# Tuning a nanobody against short-chain dehydrogenase TIC 32

The target is short-chain dehydrogenase TIC 32, chloroplastic-like, from rosids.

Target sequence, possibly a single domain: EVTQGIDGTGFTAIVTGASSGIGAETTRVLALRGVHVIMAVRNVDAGRSVKEAILKELPSAKIDVMELDLSSMASVRKFVLDYQSSALPLNLLM

Starting nanobody, numbered sequentially along the chain: QVQLQESGGGLVQSGGSLRLSCAASRNISSFLFMGWYRQAPGNQRELVASIFHSGYTNYVDSVKGRFTISRDIAENTVYLQMNSLNPEDTAVYYCKGFELRRSSADTYWGKGTQVTVSS

This is the structural model for those sequences.
């Protein structure tokens, strides 16, 4: 026994830029640990494609996609309101 | 537009169980989440449980271990199994559906179903 894995069950993370290479890998690693990941992406279709690719490898992953354009104040405000409506905890923001 | 119809409420003794159903008038796969909220007289409507498109479930601490949210996507229905009920669970229970759009979001509420837990 070298190391015990960390169980992220019950935790929720927002990953911004989640359709990019680094964001996609961050999403995959968090989901592998059981974290509920909100992929906050500018292009929802691209985010869904990344989500589907991860699900092929990790069928039990809990990943949801929300639109977020960090260059748009309106988009940021809408995202915050939508997230608050979800009543999800926020344990990690990346 | 989406209509949400709750059923399954009623009067039950403390320690008892009820199963609530929320039937949606169309496909629920487009919702970011659906959930159950409750409102006791004089209180604000509060989250009880929610289920996301991904299947992720969220519960308020007071119901963890006693309530289970689930869904049947083919039947466009979300359920709340409520076990070990106590008088503090007495409330009107509302179904909520939350659907994201590109520039807006739609929130749908059912009319509510009364749950009364007698001591």
């Amino acid at each position: 026994e070298v190391t015990q894995g960390i169980d992220g069950t019950g935790f929720t993370a927002i990953v911004t830029g989640a359709s990019s290479g680094i964001g996609a890998e961050t999403t995959r690693v968090l989901a592998l640990r059981g974290v509920h990941v909100i992929m906050a992406v500018r292009n929802v279709d691209a985010g869904r494609s990344v989500k589907e690719a991860i699900l092929k490898e990790l069928p039990s992953a809990k990943i949801d996609v929300m639109e977020l354009d960090l260059s748009s104040m309106a988009s940021v405000r809408k995202f915050v309101l939508d997230y608050q409506s979800s009543a999800l905890p926020l344990n990690l923001l990346m | 537009q989406v209509q949400l119809q709750e059923s399954g409420g009623g009067l039950v003794q403390s320690g008892g169980s009820l199963r609530l159903s929320c039937a949606a008038s169309r496909n629920i796969s487009s919702f970011l989440f659906m959930g159950w909220y409750r409102q006791a007289p004089g209180n604000q409507r509060e989250l009880v449980a929610s289920i996301f498109h991904s299947g992720y479930t969220n519960y308020v601490d007071s119901v963890k271990g006693r309530f289970t949210i689930s869904r049947d996507i083919a039947e466009n229905t979300v359920y709340l199994q409520m076990n070990s009920l106590n008088p503090e669970d007495t409330a009107v229970y509302y179904c909520k559906g939350f659907e994201l759009r590109r520039s807006s979001a739609d929130t749908y509420w059912g009319k509510g179903t009364q749950v009364t837990v007698s001591s």

All structures and binding effects described here are computed predictions, not measurements.

## Aromatic residues of CDR1 and CDR2

The first candidate carries Phe52Tyr in the binder's CDR2 loop, where Phe52 rests against target His36, Asp64, Ser86 and Leu88. If this change is made, binding is likely to be poorer. Tyrosine hydrogen-bonds to the Ser86 backbone but leaves His36 and Asp64, while CDR3 trades its bonds to target Lys78 for a salt bridge to target Asp45. Accommodating the hydroxyl may shift the binder, and the starting design stays.

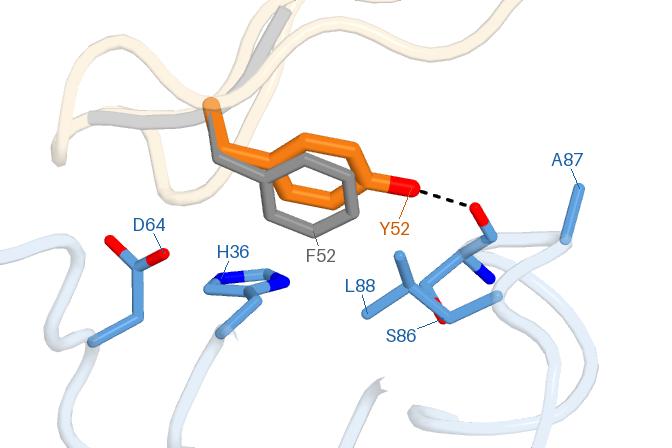
Phe52Tyr, with the old side chain gray, the new one orange, and target His36, Asp64, Ser86 and Leu88 blue. Each close-up shows one of several predicted models, with close polar atoms joined by dashes; the discussion ignores those that don't recur across predictions.

Phe33Ala alters a CDR1 ring that lies on target Ser85 and Ser86. If the binder takes it on, engagement will likely be greatly impaired. Alanine makes no lasting contact, and hydrogen bonds to target Ala87 and Lys78 vanish, suggesting that the ring helps seat the neighboring loops.

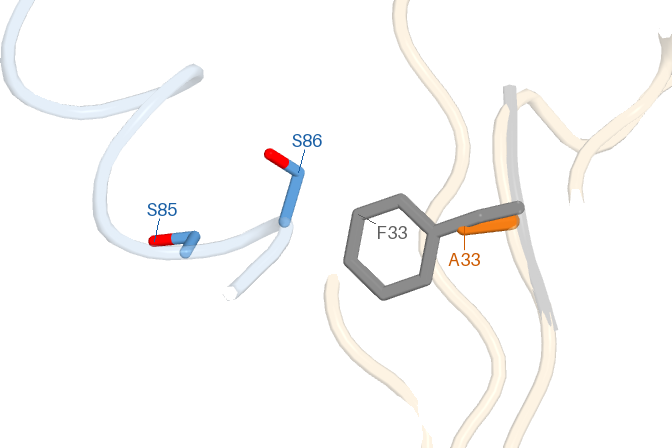
Phe33Ala beside target Ser85 and Ser86.

Phe33Leu+Phe52Met+Tyr56Ser replaces both of those rings and CDR2's Tyr56, which touches target His36, Lys62 and Leu88. The combination is expected to weaken binding sharply. No reliable bound arrangement emerges, perhaps because so much aromatic surface is gone, though no single change can be blamed.

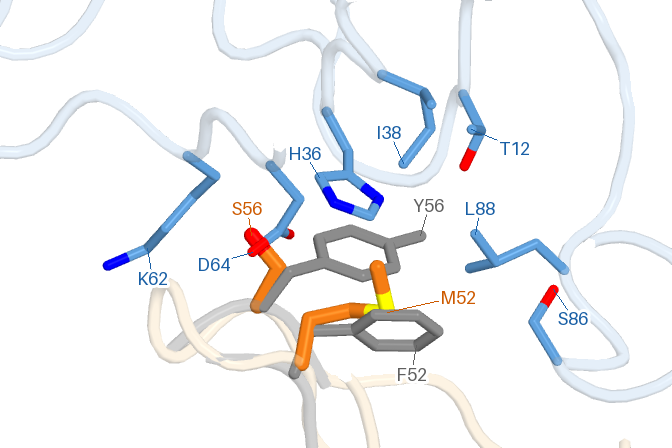
Phe52Met and Tyr56Ser overlaid on the earlier pose, near target His36, Lys62 and Leu88.

His53Lys changes a CDR2 residue that only grazes target Lys51 and Asp64. With this change, binding is likely to be comparable. Lysine merely brushes Asp64, probably too loosely for its charge to matter, and the starting design is kept.

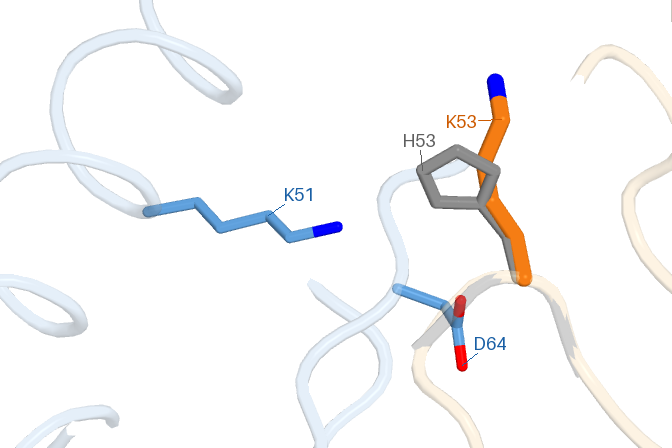
His53Lys near target Lys51 and Asp64.

Leu32Tyr enlarges a CDR1 side chain that sits against target Asp64 and Met66. If the binder adopts it, engagement will likely be enhanced. Tyrosine has the same partners, so the contacts alone do not explain the gain, though its ring may cover them more fully. This becomes the best design so far.

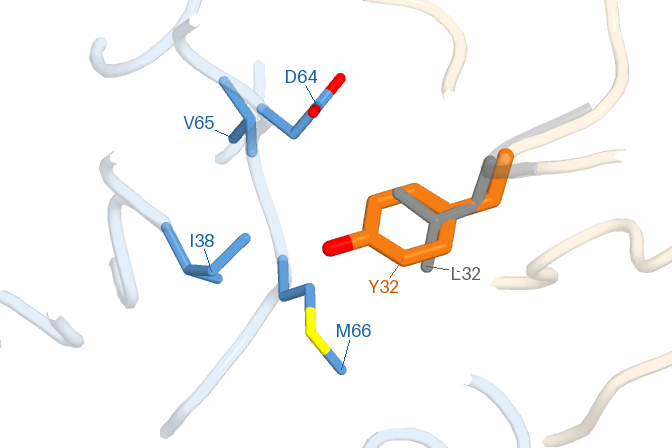
Leu32Tyr with target Asp64, Val65 and Met66.

Phe52Tyr now joins Tyr32, in a design where the binder's Phe52 touches target His36, Ser86 and Leu88. The change is expected to weaken binding greatly. The binder cannot be placed with confidence; together with the earlier tyrosine candidate, this suggests that the site accommodates a hydroxyl poorly.

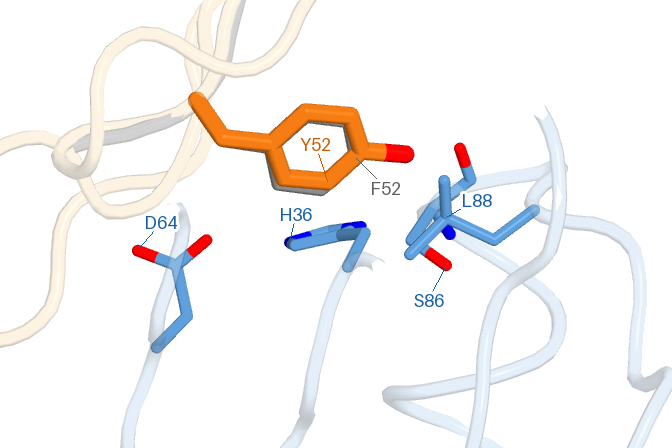
Phe52Tyr overlaid on the earlier pose, with target His36, Ser86 and Leu88.

## CDR3 near target Asp82, and the neighboring loops

Phe98Leu alters a CDR3 ring that leans on target Asp82 and Ser85. If it is made here, binding is likely to be much poorer. The model gives no dependable pose, so lost reach toward Ser85 is only a possible reason.

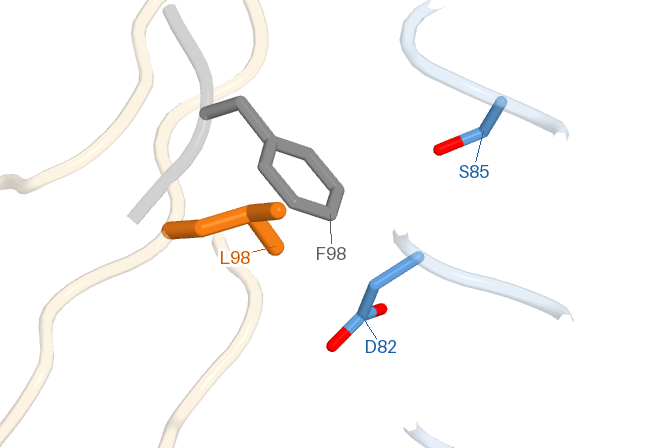
Phe98Leu beside target Asp82 and Ser85.

Leu100Val shortens a CDR3 side chain that spans target Met66 and Asp82. With valine, engagement will likely be severely impaired. It only skims target Lys78 and Asp82, while binder Tyr32 loses target Asp64 and binder Asn58 loses target Ala87. Valine appears too short to reach Met66.

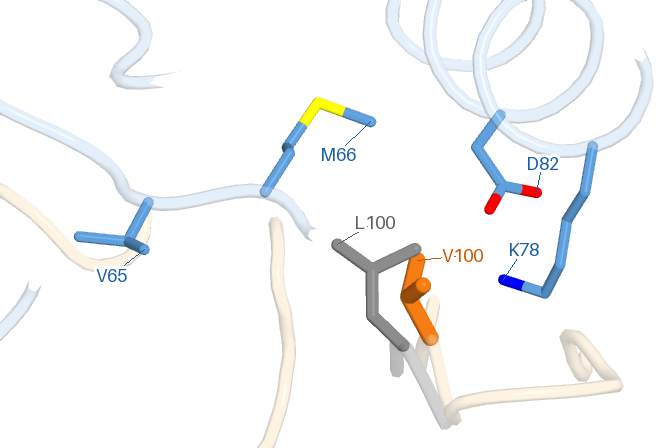
Leu100Val among target Met66, Lys78 and Asp82.

Phe33Ser+Phe52Tyr+Asp106Tyr changes the two rings around target Ser86, plus a CDR3 aspartate with no stable partner. The set is expected to weaken binding substantially. Its contacts are uncertain, but the result agrees with the earlier single changes at binder positions 33 and 52.

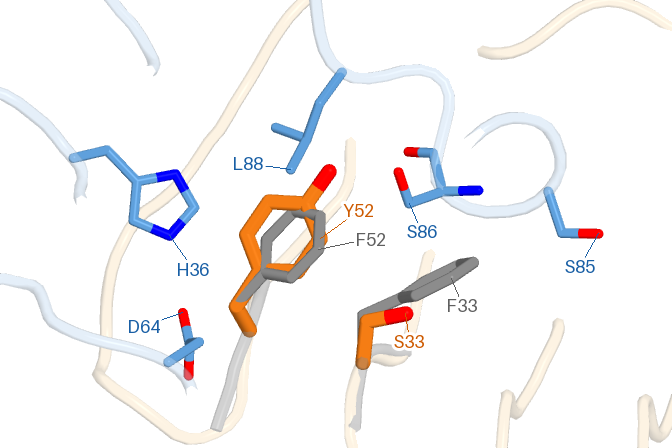
Phe33Ser and Phe52Tyr overlaid on the earlier pose, near target His36, Ser85, Ser86 and Leu88.

Tyr32Gln+Phe33Lys+Tyr56Arg replaces rings whose target partners include Met66, Ser85 and Lys62, respectively. If these changes are made, binding is likely to be far poorer. No convincing complex is predicted. Flexible polar chains may substitute badly for flat rings, and arginine could repel Lys62.

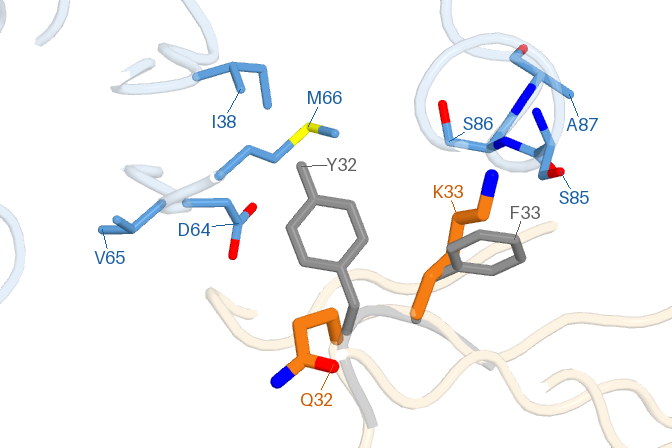
Tyr32Gln and Phe33Lys overlaid on the earlier pose, with target Asp64, Met66, Ser85 and Ser86.

Ala105Ser adds a hydroxyl to a CDR3 residue in faint contact with target Lys78 and Asp82. If the binder takes it on, engagement will likely be enhanced. Serine hydrogen-bonds to both charged residues, which plausibly outweighs the loss of binder Ser104's backbone bond to Lys78. The best design so far now carries Leu32Tyr+Ala105Ser.

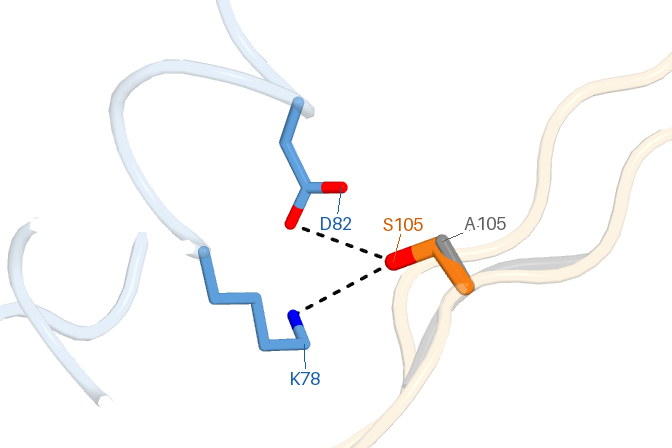
Ala105Ser beside target Lys78 and Asp82.

## Along the target strand from Lys62 to Glu67

Tyr56His+Leu100Val+Arg102Tyr alters the ring on target His36, Lys62 and Leu88, the leucine on target Met66 and Asp82, and a CDR3 arginine salt-bridged to target Glu67. Together they are expected to weaken binding markedly. The pose is unresolved; reduced packing and the missing charge could both contribute.

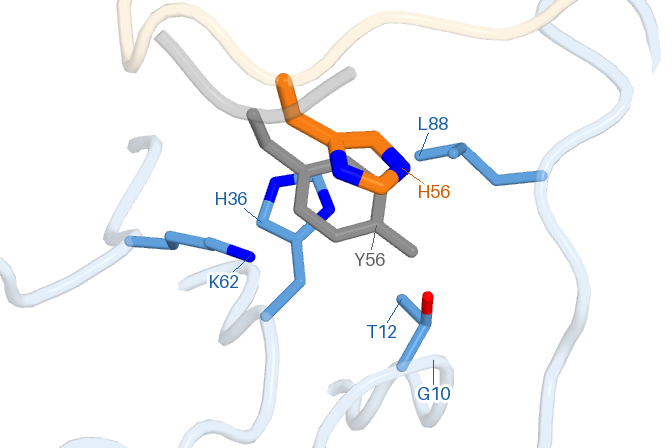
Tyr56His with target His36, Lys62 and Leu88.

Leu100Val is next made alone on the Ser105 design, where binder Leu100 still meets target Met66 and Asp82. Binding is likely to be poorer. Valine holds Asp82 but again misses Met66, supporting the idea that this position needs leucine's length.

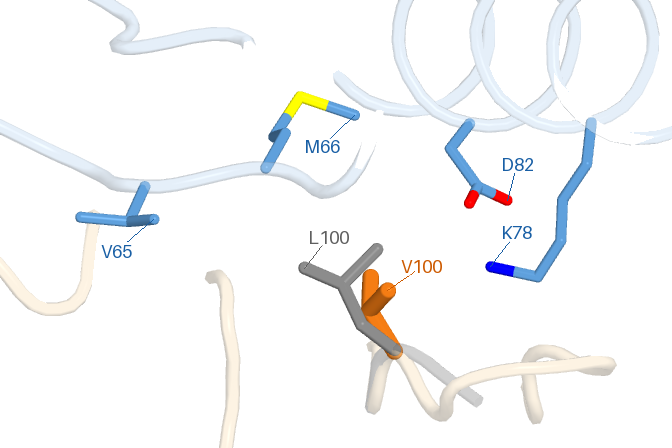
Leu100Val near target Val65, Met66, Lys78 and Asp82.

Tyr32Leu+Arg101Thr+Thr107Asn restores leucine against target Asp64 and Met66 and alters CDR3, where Arg101's backbone bonds to target Lys78 and Thr107 has no regular partner. With this set, engagement will likely be strongly impaired. The changed positions keep their contacts, and others appear, including binder Phe52 on target Asp64. The contacts do not account for the decline.

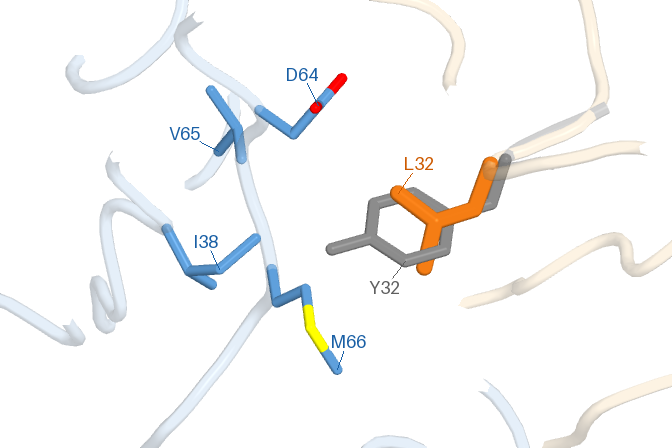
Tyr32Leu with target Asp64, Val65 and Met66.

## Around target Asp64 and the stretch from Asp82 to Leu88

Phe98Leu is now made alongside Ser105, again replacing the ring on target Asp82 and Ser85. It is expected to weaken binding greatly. Leucine retains Asp82, but both it and binder Phe33 lose Ser85, suggesting that leaving this serine unengaged is costly.

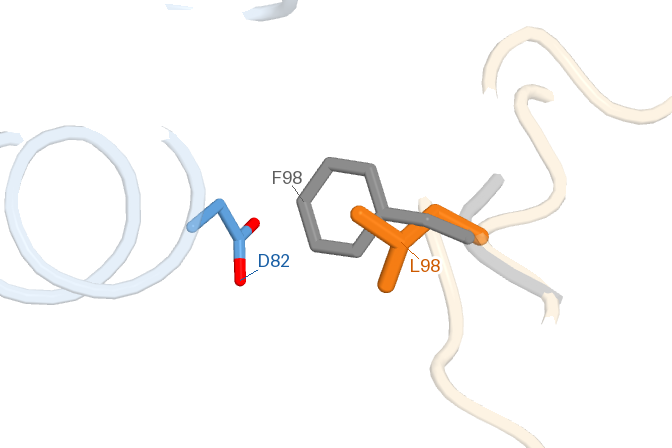
Phe98Leu beside target Asp82, with the earlier binder overlaid on the new pose.

Tyr32Gln+Ser54Lys+Leu100Ile changes both binder residues on target Met66, along with CDR2's Ser54, which nestles against target Lys62 and Ile63 and hydrogen-bonds to target Asp64. If these changes are made, binding is likely to be much poorer. No trustworthy pose results. Lysine may crowd serine's site, although its effect is not isolated.

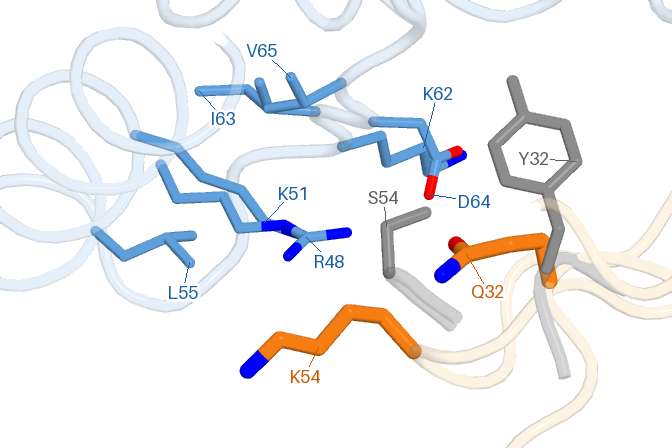
Ser54Lys and Tyr32Gln near target Lys51, Lys62, Ile63 and Asp64.

Tyr32Leu+Asn58Leu+Phe98Leu replaces the ring on target Asp64 and Met66, a CDR2 asparagine bonded to the backbone of target Ala87, and the ring on target Asp82 and Ser85. If the binder takes on all three, engagement will likely be enhanced, and they are kept.

Binder Leu58 settles against target Ala87 and Leu88, Leu32 keeps tyrosine's partners, and Leu98 touches only Asp82. Binder Lys96 now hydrogen-bonds to Ser85, and the backbones of binder Ser103 and Ser104 bond to target Glu67 and Lys78, respectively, while binder Arg101 and Ser105 release Lys78. The new nonpolar packing and the bond to Ser85 may compensate for the missing rings, but no candidate tests Asn58Leu alone, so the credit belongs to the combination.

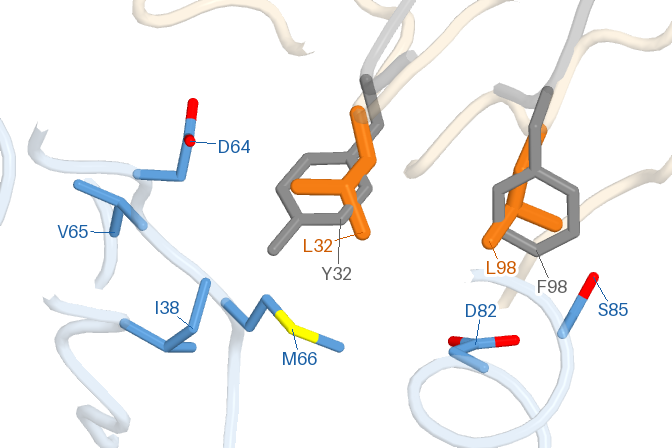
Tyr32Leu and Phe98Leu with target Asp64, Met66, Asp82 and Ser85.

## The whole interface

The best design overall differs from the start by Asn58Leu+Phe98Leu+Ala105Ser. It is predicted to bind far better, with a confidently modelled interface.

Its sequence: QVQLQESGGGLVQSGGSLRLSCAASRNISSFLFMGWYRQAPGNQRELVASIFHSGYTLYVDSVKGRFTISRDIAENTVYLQMNSLNPEDTAVYYCKGLELRRSSSDTYWGKGTQVTVSS

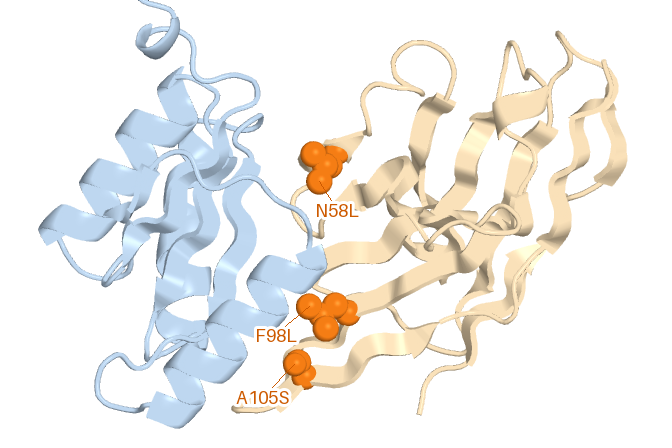
The final complex, with the target pale blue, the binder pale orange and the side chains that differ from the start as orange spheres.

The predictions favor an aromatic core on the binder: Phe33 on target Ser85 and Ser86, and Phe52 and Tyr56 around target His36 and Leu88. Around it, they favor leucine or tyrosine at binder position 32 against target Asp64 and Met66 and, within the final combination, leucine at 58 against target Ala87 and Leu88. Small hydroxyl side chains suit the target's aspartates, with binder Ser54 at Asp64 and Ser105 at Asp82. The case for Ser54 and Tyr56 is less direct, since both are changed only in groups.

In the final model, CDR3 also holds target Ser85 through Lys96, and target Glu67 and Lys78 through its backbone. Leucine is preferred to valine at binder position 100, although it is not among the final contacts.

The predictions disfavor trimming binder Phe33 to alanine, adding a hydroxyl to Phe52, or exchanging several rings for polar side chains. They also disfavor Phe98Leu alone, yet accept it in a combination that keeps target Ser85 engaged, so each change is best judged alongside those that accompany it.